Designing a minibinder against HspQ

An aspartate on one strand of heat shock protein HspQ, from Kordiimonas, faces a cluster of arginines in our 69-residue starting binder. Nearby, a binder strand pairs with the target's first strand, and a binder loop rests against a helix. All structures and outcomes here are computed predictions, not measurements.

Target sequence: MAKIHIAQFAPGQIVKHTAFGYRALIFDVDATYSQSPEWYDIMAEGKPRKDRPWYHILVDGEDHTTYVAECNLEICHETDCFEHPMMDSLFDPAAHSVSDYAARFVVN

Starting binder: QVLKLRRRRRRRRIYREGLTLEEILDILEELPDEEVVIIPRNPRRDENGDIIYDVRFIIEEEEEEEEEQ

Here is the predicted structure of the unmutated complex.
Amino acid sequence: MAKIHIAQFAPGQIVKHTAFGYRALIFDVDATYSQSPEWYDIMAEGKPRKDRPWYHILVDGEDHTTYVAECNLEICHETDCFEHPMMDSLFDPAAHSVSDYAARFVVN
Amino acid sequence: QVLKLRRRRRRRRIYREGLTLEEILDILEELPDEEVVIIPRNPRRDENGDIIYDVRFIIEEEEEEEEEQ
């Protein structure tokens, strides 16, 4: 029997970090927390639950990625002009989507 | 110290449009003992009145740990 996790947000969706207010572009989703205990202790804002979805994201206007629990994300209604150097490599049109395609998957 | 994030690369990604709940469950029955992320989108009714979704499935497959070379 598969263990099922319903995620609120999808790869290709632009979201907003509830605590820090920055926009983020999701490029992958883990069913539950998948990183080291050390990363969690140092980096995980608010010590969110590990047994819910966690998201790999590109930070708008930056050149790095980070990892954010679902409860720290909310719908972002401003999905234009997102810039990140990794976008083209992660959202290859031949593989899945282009930037415009990814923005169209914003739901909720 | 530098804290690096790791991504597991052994995943199956399935996308299907217009699935009813019954069809979603049929797909899940074929995924034994794995963790699955389900991302349903675009809920609507079909011509028969059934609710359908466009669904992404991200399947975390069991695998041995790949160590750094």

That aspartate is target D28. Every replacement is made in the binder, on the best design so far.

1. We begin with L to I at position 28, I to V at 39 and P to S at 40. Binder L28 rests on target I4, I39 lies against target A7 and A10, and P40 grazes target I6 and A7. Before we order this variant, does it hurt binding? No, it is predicted to be essentially neutral, so we keep the starting design. The new isoleucine still reaches I4, valine retains only A10, and serine makes no lasting contact. Similar hydrophobic side chains seem acceptable at 28 and 39.

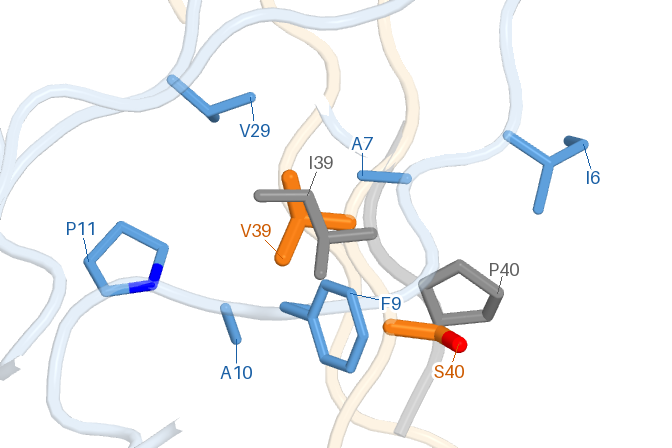
I to V at 39 and P to S at 40 near target I6, A7 and A10, with old side chains gray, new ones orange and target residues blue. These views use one predicted model apiece and draw its polar contacts as dashes; the text follows the consensus of the predictions, so the two can differ.

2. Next come E to M at position 34, E to L at 35 and R to K at 41. Binder E34 pairs backbones with target K3, E35 brushes the target, and R41 hydrogen-bonds to target Q13 and the Q8 backbone. Suppose these were present: would the binder be poorer? Yes, far poorer in the prediction, and we discard them. No reliable bound arrangement emerges. Lysine may not reproduce arginine's hydrogen bonds, but no replacement can be singled out.

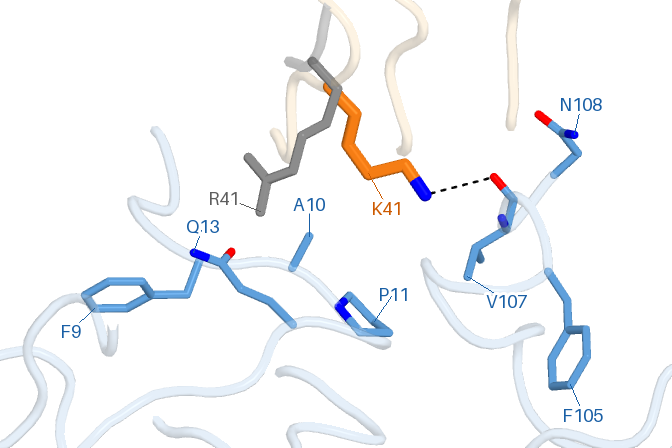
R to K at 41 near target P11, Q13 and N108.

3. Consider E to Q at position 34, the residue paired with target K3. Is this likely to hurt the interaction? No, predicted binding stays about the same, and we keep E34. Glutamine preserves the backbone pairing, which presumably needs no side-chain charge.

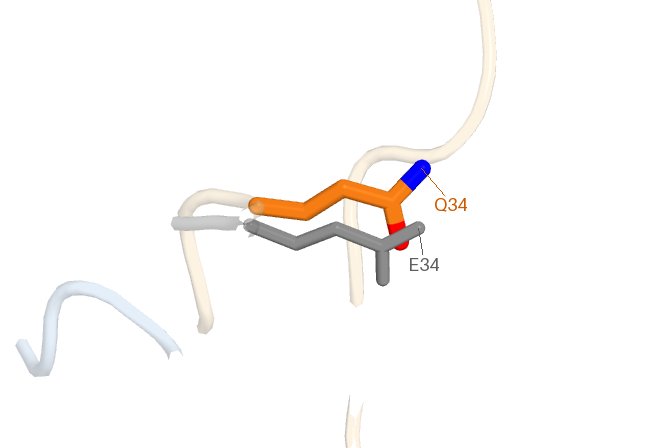
E to Q at 34, with no target residue close enough to draw.

4. Take K to A at position 4, V to T at 36 and I to V at 39. Binder K4 skims target Q35, V36 pairs backbones with target K3 and H5, and I39 touches target A7 and A10. How would binding shift? It is predicted to weaken greatly, so none is kept. Threonine holds the pairing, alanine grazes target W39, and valine retains A10. These contacts hardly explain the drop, though valine's acceptance in round 1 points toward the other two replacements.

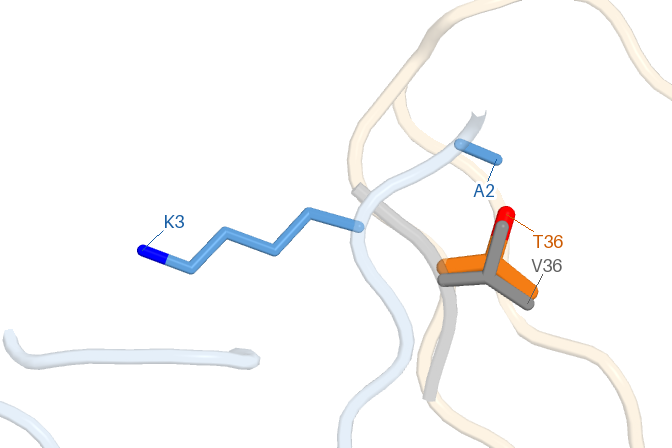
V to T at 36 beside target A2 and K3.

5. Now try R to K at position 7, where arginine lies against target F27 and H56 and forms a salt bridge with target D28. Is this an improvement? No, it is a predicted step backward, and R7 stays. Lysine keeps the charge but finds no stable contact. Arginine's longer reach and flat tip probably let it engage the rings and the acid together.

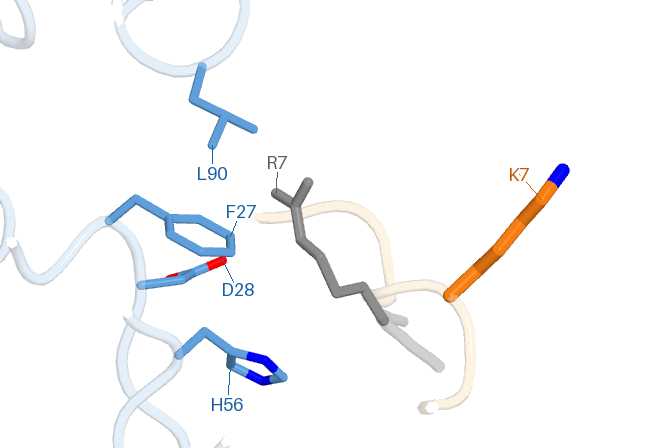
R to K at 7 near target F27, D28 and H56.

6. Does I to F at position 39, the residue against target A7 and A10, weaken binding? Yes, the prediction says so, and I39 stays. Phenylalanine adds contacts with target F9, P11 and V29, while binder R41 loses its bond to target Q13. That bond also disappears harmlessly in round 1, so the ring's bulk may be the trouble. Touching more of the target need not mean fitting better.

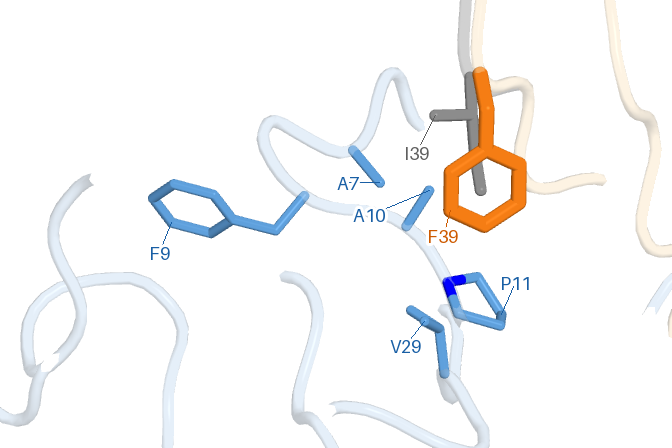
I to F at 39 among target A7, F9, A10, P11 and V29.

7. This round combines D to R at position 33, I to F at 39 and R to W at 41. Binder D33 hydrogen-bonds to the target M1 backbone, I39 meets target A7 and A10, and R41 bonds to target Q8 and Q13. Would ordering this set cost us binding? Yes, predicted binding suffers badly, and we drop it. The binder cannot be placed with confidence. Phenylalanine alone does less harm, so the charge reversal, the tryptophan or both probably add to it.

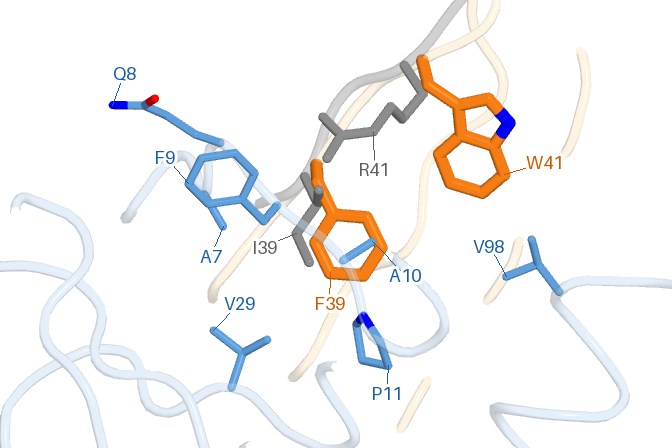
I to F at 39 and R to W at 41 near target Q8, F9, A10 and P11.

8. Suppose we make V to K at position 37, I to T at 39 and I to V at 38. Binder V37 contacts target V29 and A31, I39 contacts target A7 and A10, and I38 rests on target I4 while pairing backbones with target H5 and A7. Would the binder be poorer? Yes, it is predicted to be much poorer, and we move on without them. No trustworthy complex forms. Charged and polar groups plausibly clash with this hydrophobic stretch, though the effects cannot be separated.

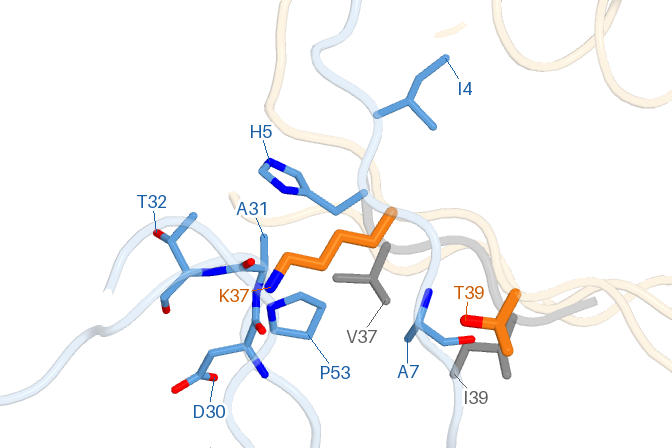
V to K at 37 and I to T at 39, laid onto the earlier design's pose near target A7, D30 and A31.

9. Is L to A at position 28, the helix residue resting on target I4, likely to hurt? Yes, the modelled interaction is weaker, so L28 remains. Alanine still touches I4 but presumably covers it less fully than leucine or isoleucine.

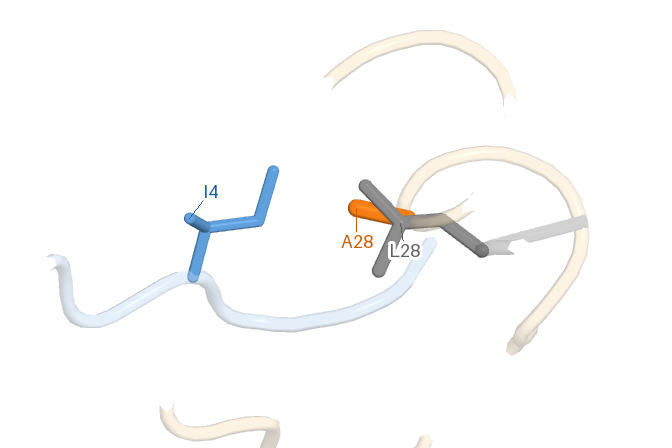
L to A at 28 beside target I4.

10. Here we make R to D at position 11, L to S at 31 and D to N at 33. Binder R11 forms salt bridges with target D28 and D30 and bonds to the target V29 backbone. Binder L31 grazes target A2, and D33 bonds to target M1. How would binding shift? It is expected to weaken, and the set is rejected. The new aspartate has no lasting contact, while serine and asparagine only brush the target. Placing an acid opposite acids is the likeliest cause, though it is not tested alone.

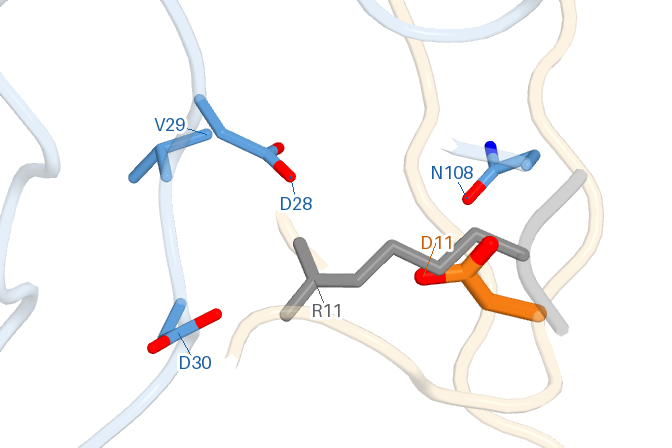
R to D at 11 near target D28, V29 and D30.

11. Consider R to Y at position 13, where arginine forms a salt bridge with target D28. Is this an improvement? Yes, a predicted improvement, and it becomes the best design so far. Tyrosine hydrogen-bonds to D28 and lies against it, while binder I39 gains contact with target F9. With binder R7 and R11 already supplying charge, a neutral hydrogen-bonding ring may serve better than another arginine.

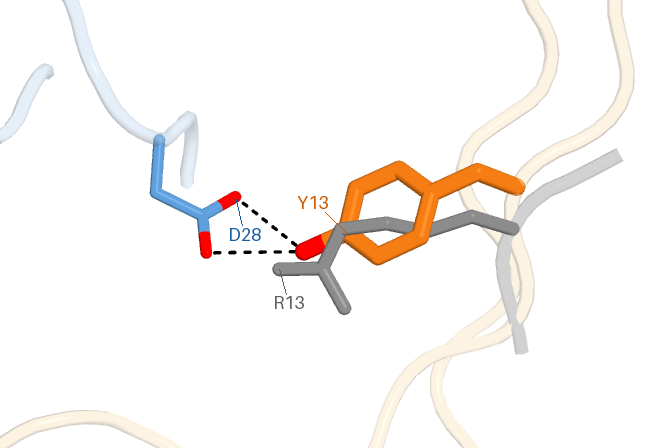
R to Y at 13 beside target D28.

12. Position 38 rests on target I4 and pairs backbones with target H5 and A7. Does I to S there weaken binding? Yes, severely in the prediction, so I38 stays. No dependable binding geometry remains. Serine can make the same backbone bonds, so the missing hydrophobic bulk probably matters, for covering I4 or steadying the binder's fold.

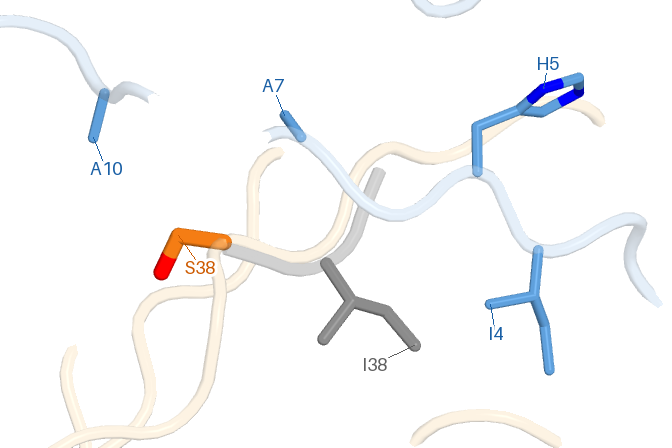
I to S at 38 near target I4, H5 and A7.

13. Before we order I to L at position 38, the same residue against target I4, does it hurt binding? No, the computed result is essentially neutral, and we leave it aside. Leucine preserves both the I4 contact and the strand pairing, suggesting that bulk matters more than branching here.

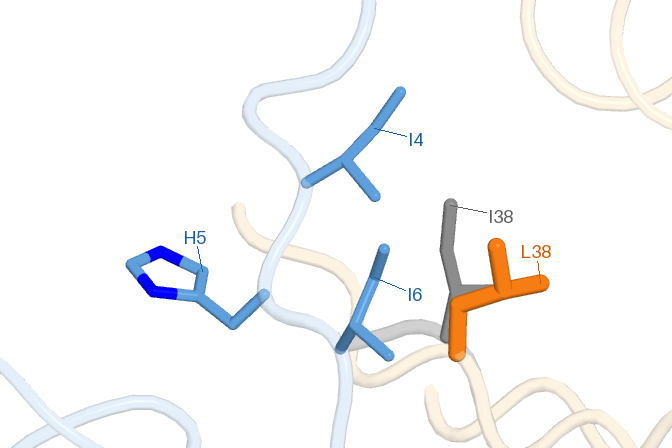
I to L at 38 near target I4, H5 and I6.

14. Suppose we combine R to K at position 11, D to N at 33 and I to L at 38. Binder R11 engages target D28, V29 and D30, D33 bonds to target M1, and I38 covers target I4. Would the binder be poorer? No, it is predicted to be better, and all three carry forward alongside Y13. Lysine keeps the salt bridges and the V29 bond and lies against D28. Asparagine gives up the M1 bond, and leucine retains I4. Since leucine alone is neutral, the gain may come from the other replacements or from the combination.

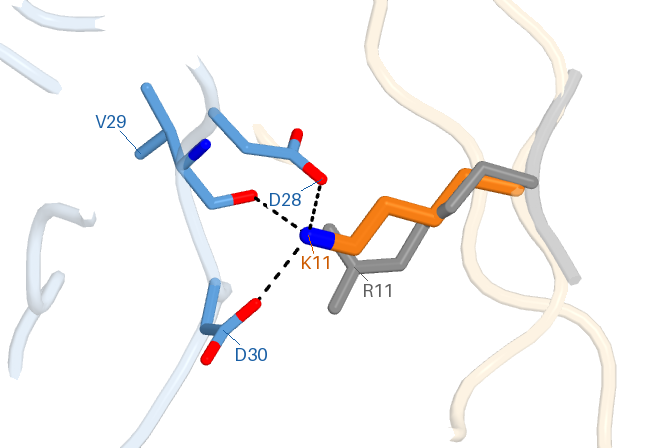
R to K at 11 near target D28, V29 and D30.

15. Is F to Y at position 57, a residue with no regular target contact, likely to hurt? No, the predicted interaction is about the same, and F57 stays. Tyrosine also makes no lasting contact, which probably explains the indifference.

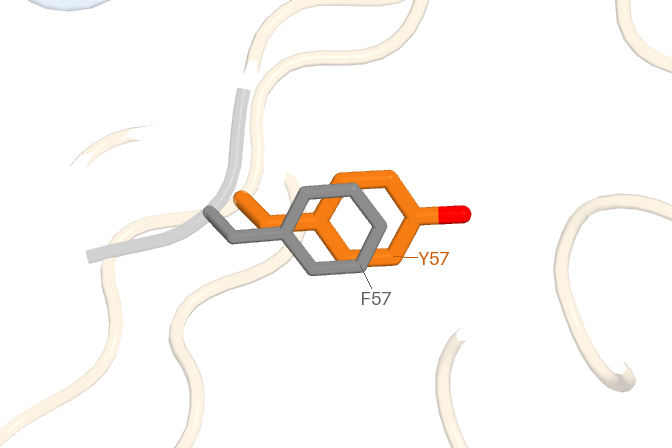
F to Y at 57, with no target residue close enough to draw.

16. Take K to N at position 4, N to S at 33 and E to K at 60. Binder K4 skims target Q35, and N33 brushes target M1 and A2. Binder E60 sits near the like-charged target D30, yet touches target A31 and bonds to its backbone. How would binding shift? It is predicted to weaken, so we keep none of them. The new asparagine and lysine find no stable contacts, and serine grazes A2. The binder moves, its L3 losing target I42 and its L5 losing target Q35 and W39. Relieving an apparent repulsion may sacrifice a useful anchor, though the other replacements could be responsible.

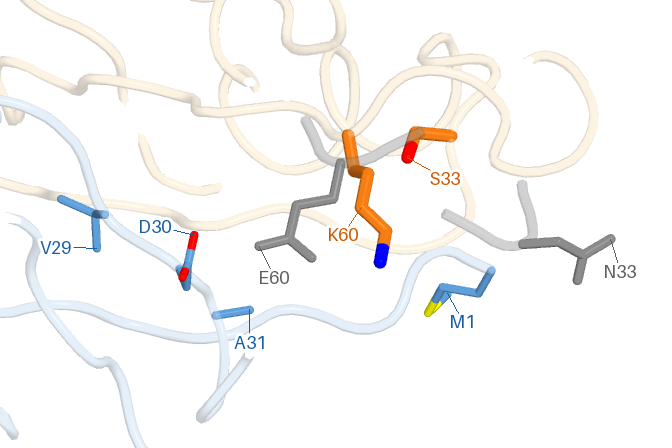
E to K at 60 and N to S at 33 near target M1, D30 and A31.

The best design overall comes from round 14 and carries K11, Y13, N33 and L38. It is predicted to bind better than the start, with a confidently modelled interface.

Final binder: QVLKLRRRRRKRYIYREGLTLEEILDILEELPNEEVVLIPRNPRRDENGDIIYDVRFIIEEEEEEEEEQ

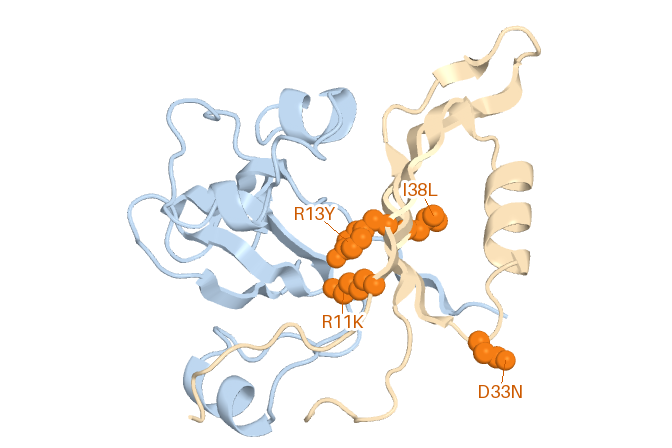
The whole final complex, with the target pale blue, the binder pale orange and side chains that differ from the start as orange spheres.

What does this target want? Around target D28 and D30, the predictions favor arginine at binder position 7, a positive side chain at 11 and tyrosine at 13. Along the target's first strand, they favor backbone pairing through binder positions 34, 36 and 38, sizeable aliphatic side chains at 28 and 38 to cover target I4, and a modest one at 39. Binder L3 and L5 supply hydrophobic contact around target W39 and I42, though neither is varied.

The predictions disfavor lysine at binder position 7, small side chains at 28 or 38, and phenylalanine at 39. More tentatively, because these changes come only in groups, they argue against an acid at 11, polar side chains at 36, 37 or 39, and replacing binder K4, R41 or E60.